# Changing a nanobody against archaeal elongation factor 1-beta

The target was archaeal elongation factor 1-beta: MGAVAVILRVMPESPEVDIEALKAAIREKIPGVSDMRDEPIGFGLVALKVATVIQDEEGATDGIESQFLDIPGVDRAEIVDLSRMI

The starting binder was this nanobody, numbered sequentially along its chain: QVQLQESGGGLVQAGGSLRLSCTTSGFTSNKGVVSWFRQAPGEEREFVGAIWEKDGRLDYADSVKGRFTISRDNAKNTFYLQMNSLKTEDTAVYYCAKIDVFVVNGDYHIGNYWGQGTQVTVSS

Structure prediction before any mutation:
């Protein structure tokens, strides 16, 4: 099993969420974070695009969205791209 | 043009050692994972090990743990697979591969890249 890259879009609960604190929490809790970028959406909201590269074990990507939801300040997390090394 | 090129394969006796090289070129990102795979005739391609470019984290297949070591030389854009205590079952074509994450027009993209392979033959 090689690696799998996963790109996620993470929506904060409100414009009042401290984005830099959220990024720090993501780096601490989420395995394999490679990079993150702000994505302004409008109405004062900024989404995060999060790039992860993790081991492609059975079930590796299962629950990754739920892991983000466990972080305070996260409203939604969606996988928007995924590619495996096979 | 992104490229991966393996070298260093050959014939070696069981118990011996061999070092493979994977030279990378044309990549603009260092945020991916470089992996080694191998394939023996008539068998499925098998994961050997990987190195995460960002932090140097390593992972190995159980069949090679303690015998194989992955390392890198950033100045030469080269990754190495040091193979020690070789066994006849290590005979295979060895491939270097990279899963890469890079930015185009402000968005993340993922690329999968493979080298051509280098033959390793372990004789008893």
């Amino acid at each position: 099993m090689g690696a799998v890259a996963v790109i996620l879009r993470v929506m904060p609960e409100s414009p009042e969420v401290d984005i830099e604190a959220l990024k720090a929490a993501i780096r601490e809790k989420i395995p394999g974070v490679s990079d993150m970028r702000d994505e302004p959406i409008g109405f004062g909201l900024v989404a995060l695009k999060v790039a992860t590269v993790i081991q492609d074990e059975e079930g590796a990507t299962d629950g990754i969205e739920s892991q983000f939801l466990d972080i305070p300040g996260v409203d939604r997390a969606e996988i928007v791209d995924l590619s495996r090394m096979i | 043009q992104v490229q991966l090129q393996e070298s260093g394969g050959g014939l070696v006796q069981a118990g011996g050692s061999l070092r493979l090289s994977c030279t990378t070129s044309g990549f603009t990102s260092n945020k991916g994972v470089v992996s080694w795979f191998r394939q023996a005739p008539g068998e499925e391609r098998e994961f050997v090990g990987a190195i995460w470019e960002k932090d140097g984290r390593l992972d190995y297949a159980d069949s090679v743990k303690g015998r194989f070591t992955i390392s890198r030389d950033n100045a030469k854009n080269t990754f190495y697979l040091q193979m020690n205590s070789l066994k006849t079952e290590d005979t295979a074509v060895y491939y270097c591969a990279k899963i890469d994450v890079f930015v185009v027009n402000g968005d993340y993209h993922i690329g999968n890249y493979w080298g051509q392979g280098t033959q390793v033959t372990v004789s008893s």

All structures here were predicted, and every outcome was computed from them rather than measured.

1. W52L, in the binder's CDR2, gave a large predicted loss against the starting design, which remained the parent. W52 had rested against target I54 and Q55 and hydrogen-bonded to the backbone of target V53. With leucine, the binder could not be placed reliably. Leucine is smaller and has neither an aromatic ring nor a side-chain donor, and this variant could not show which difference mattered.

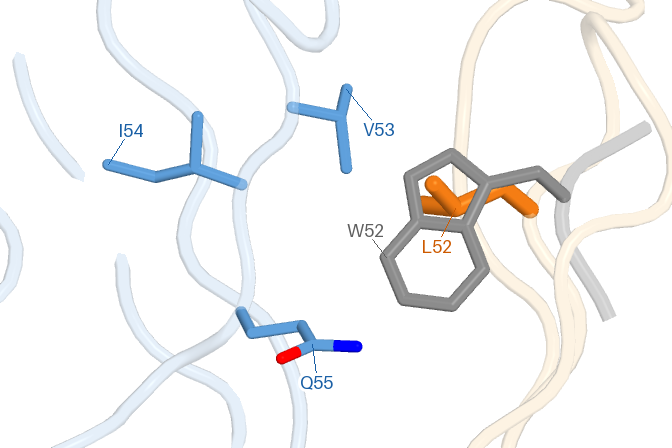
W52L beside target V53, I54 and Q55, with the old side chain gray, the new one orange and the target's residues blue. The close-ups each come from a single predicted structure, whose polar contacts are dashed; the text follows the consensus of the predictions, so the two can differ.

2. With N112D in CDR3, computed binding went down. N112 had formed hydrogen bonds to target S83 and the backbone of R84, and had lain against target M85. Aspartate only grazed these residues. It has nearly the same shape as asparagine but replaces the amide's donor group with a charged oxygen, so the neutral donor was probably useful here.

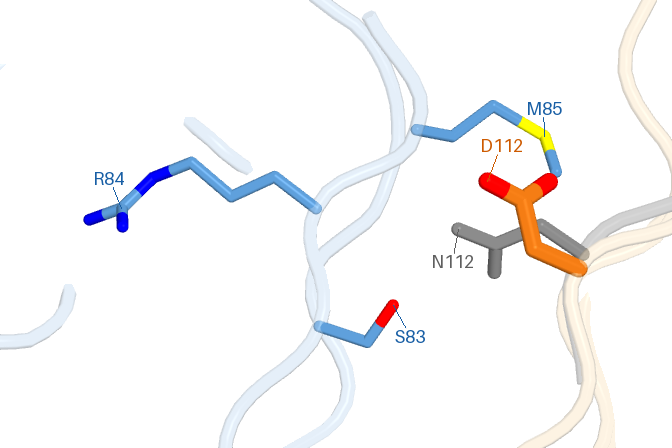
N112D with target S83, R84 and M85.

3. I110W, also in CDR3, brought a large predicted loss. I110 had sat among target A5, I7, D81, L82 and S83, spanning strands from both ends of the target chain. The variant yielded no trustworthy complex, plausibly because the bulky indole did not fit the space that isoleucine filled.

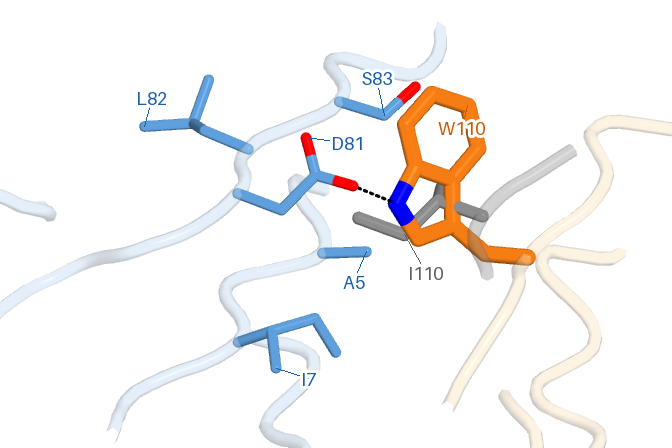
I110W among target A5, I7, D81, L82 and S83.

4. I110V sent computed binding sharply down. Valine still met target A5, I7 and S83 but no longer reached D81 or L82, and binder D59 stopped leaning on target Q55. Valine is just one carbon shorter than isoleucine. Together with the tryptophan result, this suggested that the site required a close fit as well as a nonpolar side chain.

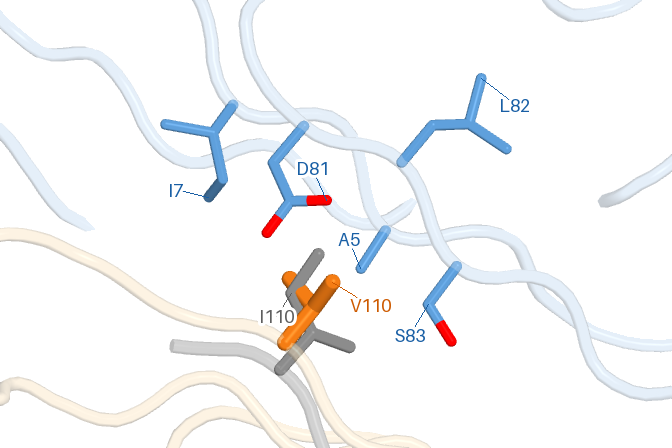
I110V among target A5, I7, D81, L82 and S83.

5. W52Y, D59I, Y108R and N112L together produced a large predicted loss, with no dependable binding arrangement. Every replaced residue had hydrogen-bonded to the target. Y108 in CDR3 had been especially involved, lying against target I7, D35, M36, R37, K49 and A51 while bonding to D35 and the M36 backbone. The loss could not be assigned to any single change.

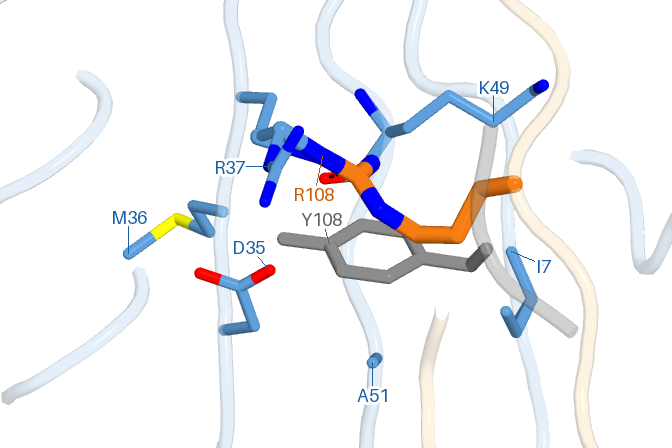
Y108R with target I7, D35, M36, R37, K49 and A51.

6. Combining K31R, D59T, V103W and Y108N made computed binding fall steeply. In the parent, binder K31 had met target S34 and D35, binder D59 had bonded to target Q55, and binder V103 had touched target R37. Asparagine at 108 probably could not cover the surface that tyrosine had, but the variant's placement was uncertain and any of the changes could have contributed.

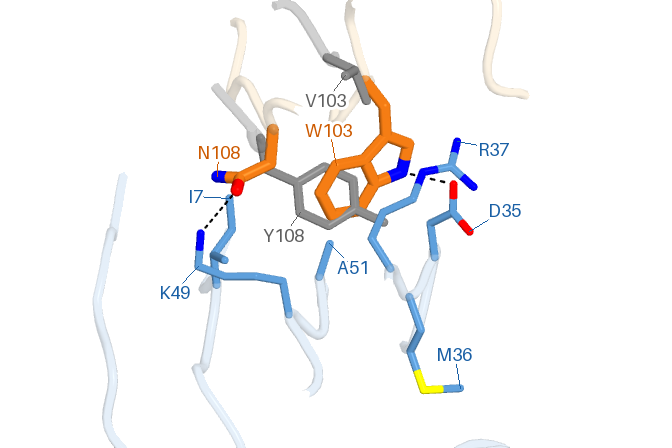
Y108N and V103W with target I7, D35, M36, R37, K49 and A51.

7. I99L in CDR3 gave a predicted gain, and this variant became the parent. Leucine touched the same nonpolar patch as isoleucine: target A3, V4, A5 and M85. The contacts therefore did not explain the gain, although moving the side chain's branch point may have improved the fit.

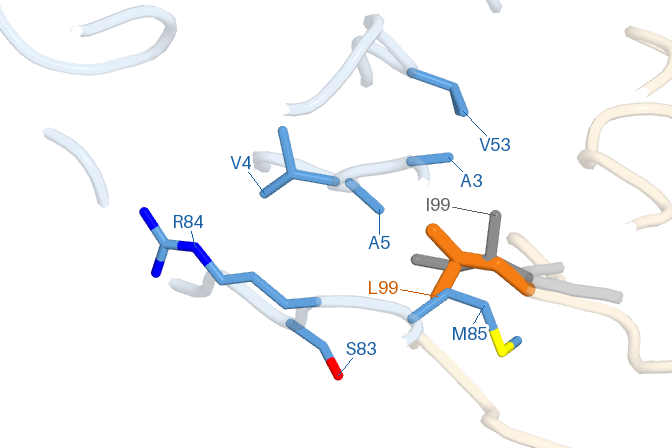
I99L near target A3, V4, A5 and M85.

8. S35V, W52I, D107E and I110D led to a large predicted loss, and the complex could not be modelled with confidence. Binder S35 had only brushed target M85, while binder D107 had formed a salt bridge with target K49. Likely causes, neither isolated here, were removing the ring at binder position 52 and placing a charge at 110 beside nonpolar target A5 and I7.

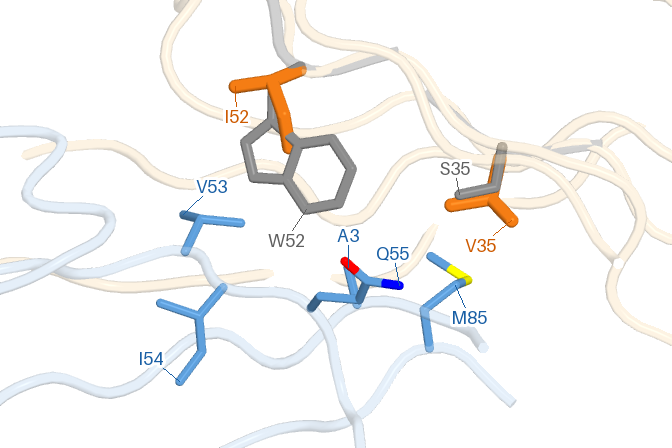
W52I and S35V, laid onto the earlier design's pose, with target A3, V53, I54, Q55 and M85.

9. After I110H, computed binding dropped a long way, and no reliable placement emerged. Histidine put a flat, polar ring where isoleucine had fitted against target A5, I7 and D81 to S83. As with tryptophan and valine, the result pointed to a preference for isoleucine's particular size and aliphatic shape.

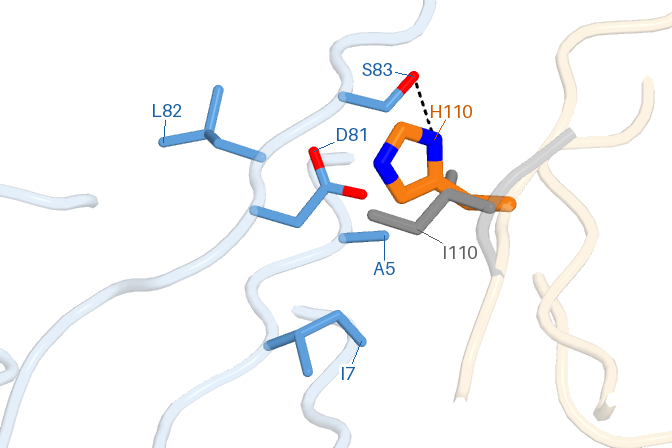
I110H among target A5, I7, D81, L82 and S83.

10. V33Y in the binder's CDR1 caused a large predicted loss. Tyrosine kept valine's contacts with target A3 and V53, but other positions suffered. Binder K31 and W52 lost their hydrogen bonds to target S34 and V53, and binder F47 left target G2. A new bond from binder Y108 to the target R37 backbone did not compensate. The larger ring may have wedged the surfaces apart.

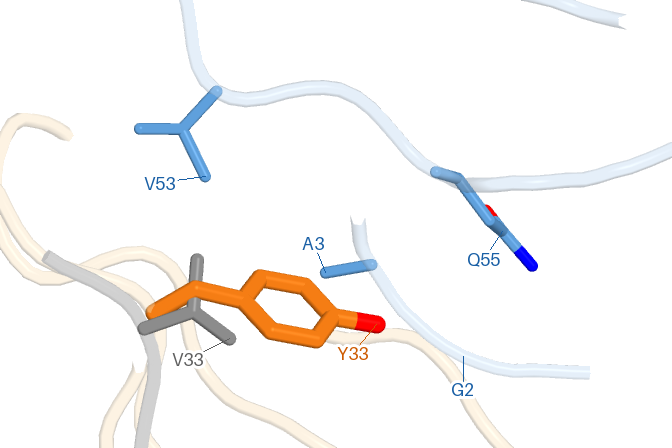
V33Y with target G2, A3, V53 and Q55.

11. With N30V, W52F, K54N and V101I, computed binding went up, and all four changes passed into the new parent. Binder V30 gained contact with target S34 and D35, although binder K31 drew away from D35. Binder I101 settled against target A5, I7 and A51, which valine had only skimmed. Binder N54 lacked lysine's hydrogen bonds to the backbone of target V33 and S34. Binder F52 gave up the bond to target V53 but stayed against V53, I54 and Q55 and added A3. Broader nonpolar contact may have outweighed the lost bonds, though no change could be credited alone. The indole's hydrogen bond was evidently dispensable in this setting.

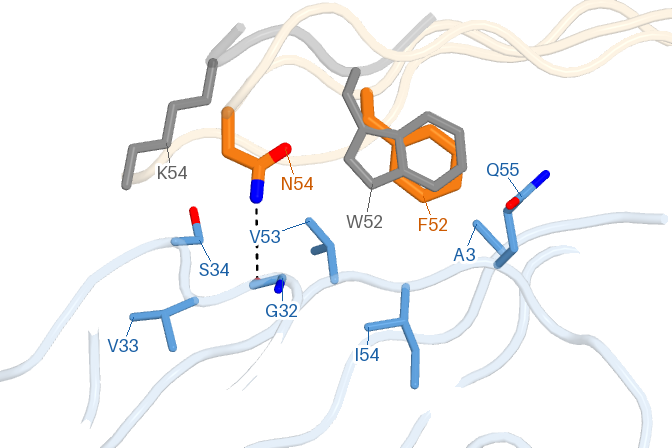
W52F and K54N with target A3, G32, V33, S34, V53, I54 and Q55.

12. L58I in CDR2 left computed binding about level and was not kept. Neither side chain made lasting contact with the target, which probably explained why exchanging these similar residues mattered so little.

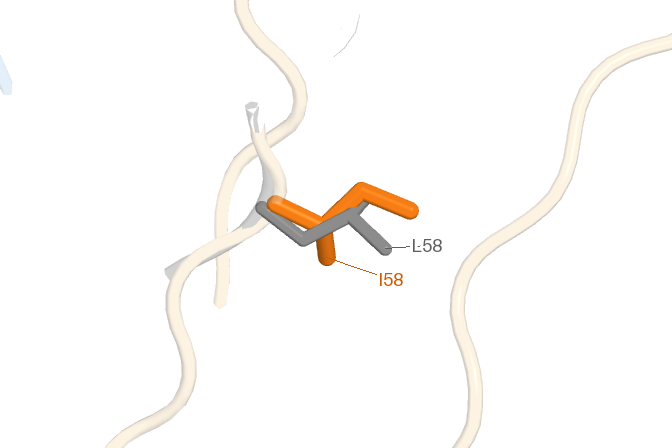
L58I, with no target residue close enough to be drawn.

13. K31I in CDR1 yielded a predicted gain and was carried forward. K31 had bonded to target S34 through its backbone, whereas isoleucine nestled against target S34 and V53. A branched, nonpolar side chain plausibly suited V53 better than a flexible, charged one. The gain came despite lost contacts from binder V30 to target S34 and binder I101 to target I7, and the loss of binder D107's salt bridge with target K49.

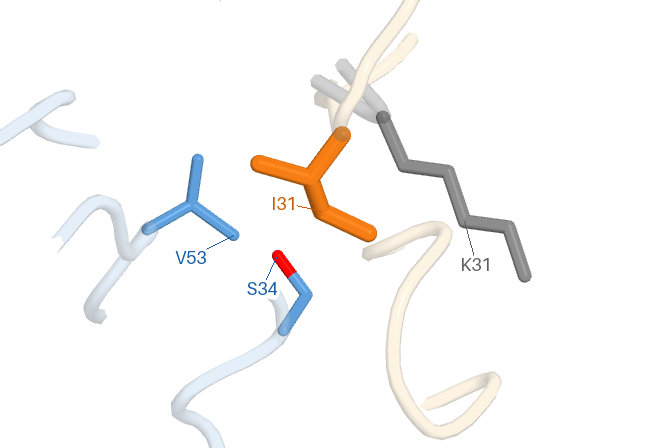
K31I beside target S34 and V53.

14. D55T in CDR2 made no appreciable difference to computed binding, so the parent stayed. Aspartate had made no consistent target contact, and threonine merely brushed target G32. Binder N54 gained a hydrogen bond to the target V53 backbone while binder D59 lost one to the target M1 backbone, perhaps an even trade.

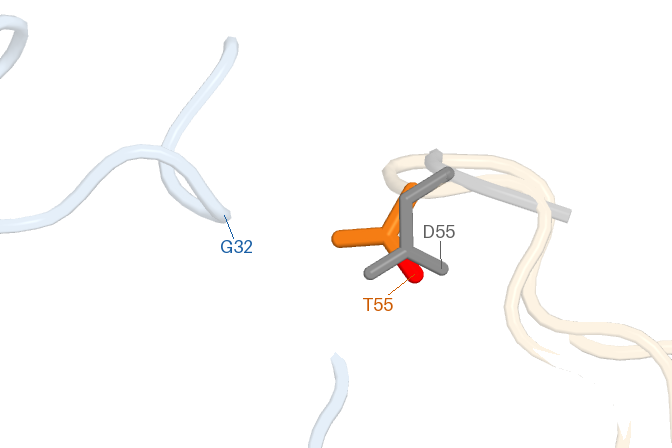
D55T beside target G32.

15. I31F, N54D, D59Y and Y108R resulted in a large predicted loss. Binder F31 kept isoleucine's contacts, but positions 54 and 59 lost their hydrogen bonds to the target backbone, at G32 and at M1 and G2 respectively. Binder R108 formed a salt bridge with target D35, yet lay close to the like charge of target R37 and gave up tyrosine's contacts with I7, M36, K49 and A51. That mixed surface probably suited a neutral aromatic ring better, although Y108R was never tested alone.

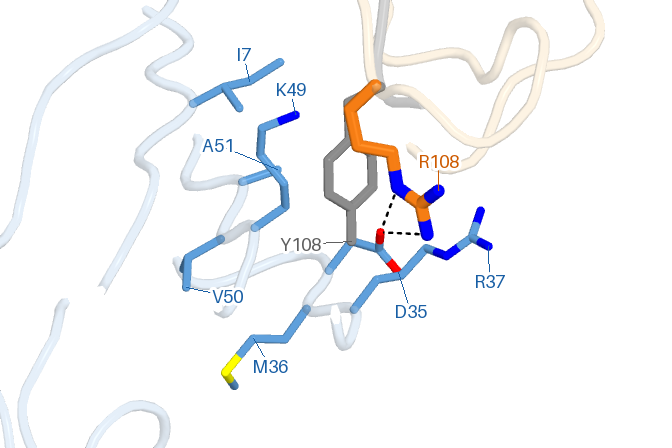
Y108R with target I7, D35, M36, R37, K49 and A51.

16. I101M in CDR3 lowered computed binding. Methionine retained target A5 and A51 and also reached I7, while binder D59 lost its bond to the target M1 backbone. The local contacts did not account for the loss, though a more flexible side chain may have cost more to hold in place.

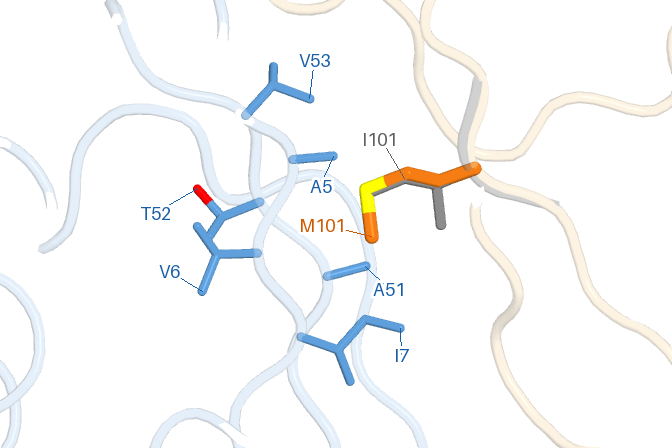
I101M near target A5, I7, A51 and V53.

17. I31L, F52W, N54K and L99I, the latter three restoring starting residues, gave a predicted loss. Binder L31 and K54 hydrogen-bonded to target S34, binder W52 bonded to the target V53 backbone, and binder D107 regained its salt bridge. However, binder I99 lacked leucine's contacts with target A3, S83 and M85, and binder position 52 also left target A3. The recovered polar bonds seemed not to repay the poorer nonpolar fit, though the changes were not separated.

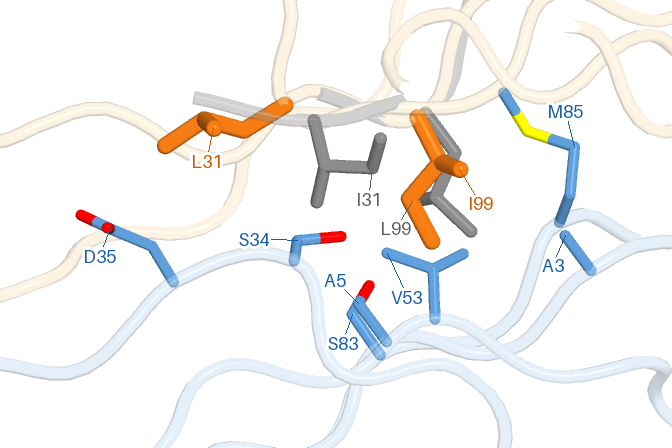
L99I and I31L with target A3, A5, S34, D35, V53, S83 and M85.

The best design overall was variant 13, which carried N30V, K31I, W52F, K54N, I99L and V101I and showed a large predicted gain over the start, with a confidently modelled interface.

Its sequence was: QVQLQESGGGLVQAGGSLRLSCTTSGFTSVIGVVSWFRQAPGEEREFVGAIFENDGRLDYADSVKGRFTISRDNAKNTFYLQMNSLKTEDTAVYYCAKLDIFVVNGDYHIGNYWGQGTQVTVSS

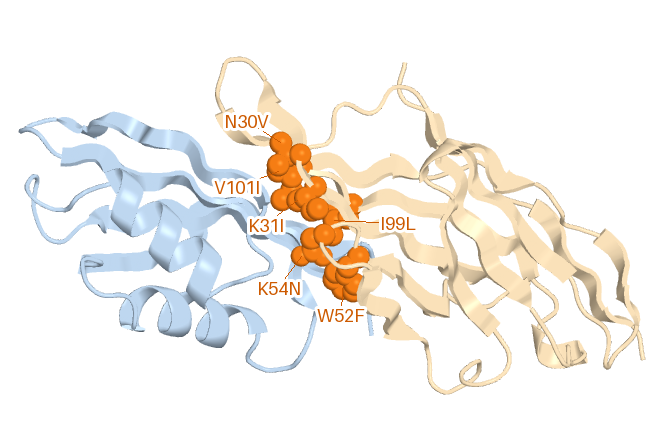
The whole final complex, with the target pale blue, the binder pale orange and the side chains that differ from the start as orange spheres.

Against this target, the predictions favored closely fitted nonpolar side chains across its strands. In the binder's CDR3, that meant leucine at 99 against target A3 to A5 and M85, isoleucine at 101 against target A5 and A51, and especially isoleucine at 110 against target A5, I7 and D81 to S83. Around target V53, they favored isoleucine at binder position 31, a small valine at 33 and an aromatic ring at 52, where phenylalanine arrived as part of a group of changes. The binder's framework residues F37 and W114 also met target M85 but were never varied.

Among the binder's polar contacts, the predictions favored a neutral amide at 112 for target S83. They were also consistent with keeping Y108 and D59, which were replaced only in combinations. They disfavored shrinking or enlarging I110 or making it polar, as well as tyrosine at 33, leucine at 52, methionine at 101 and aspartate at 112. Variants that gained salt bridges or hydrogen bonds while giving up nonpolar fit tended to lose computed binding.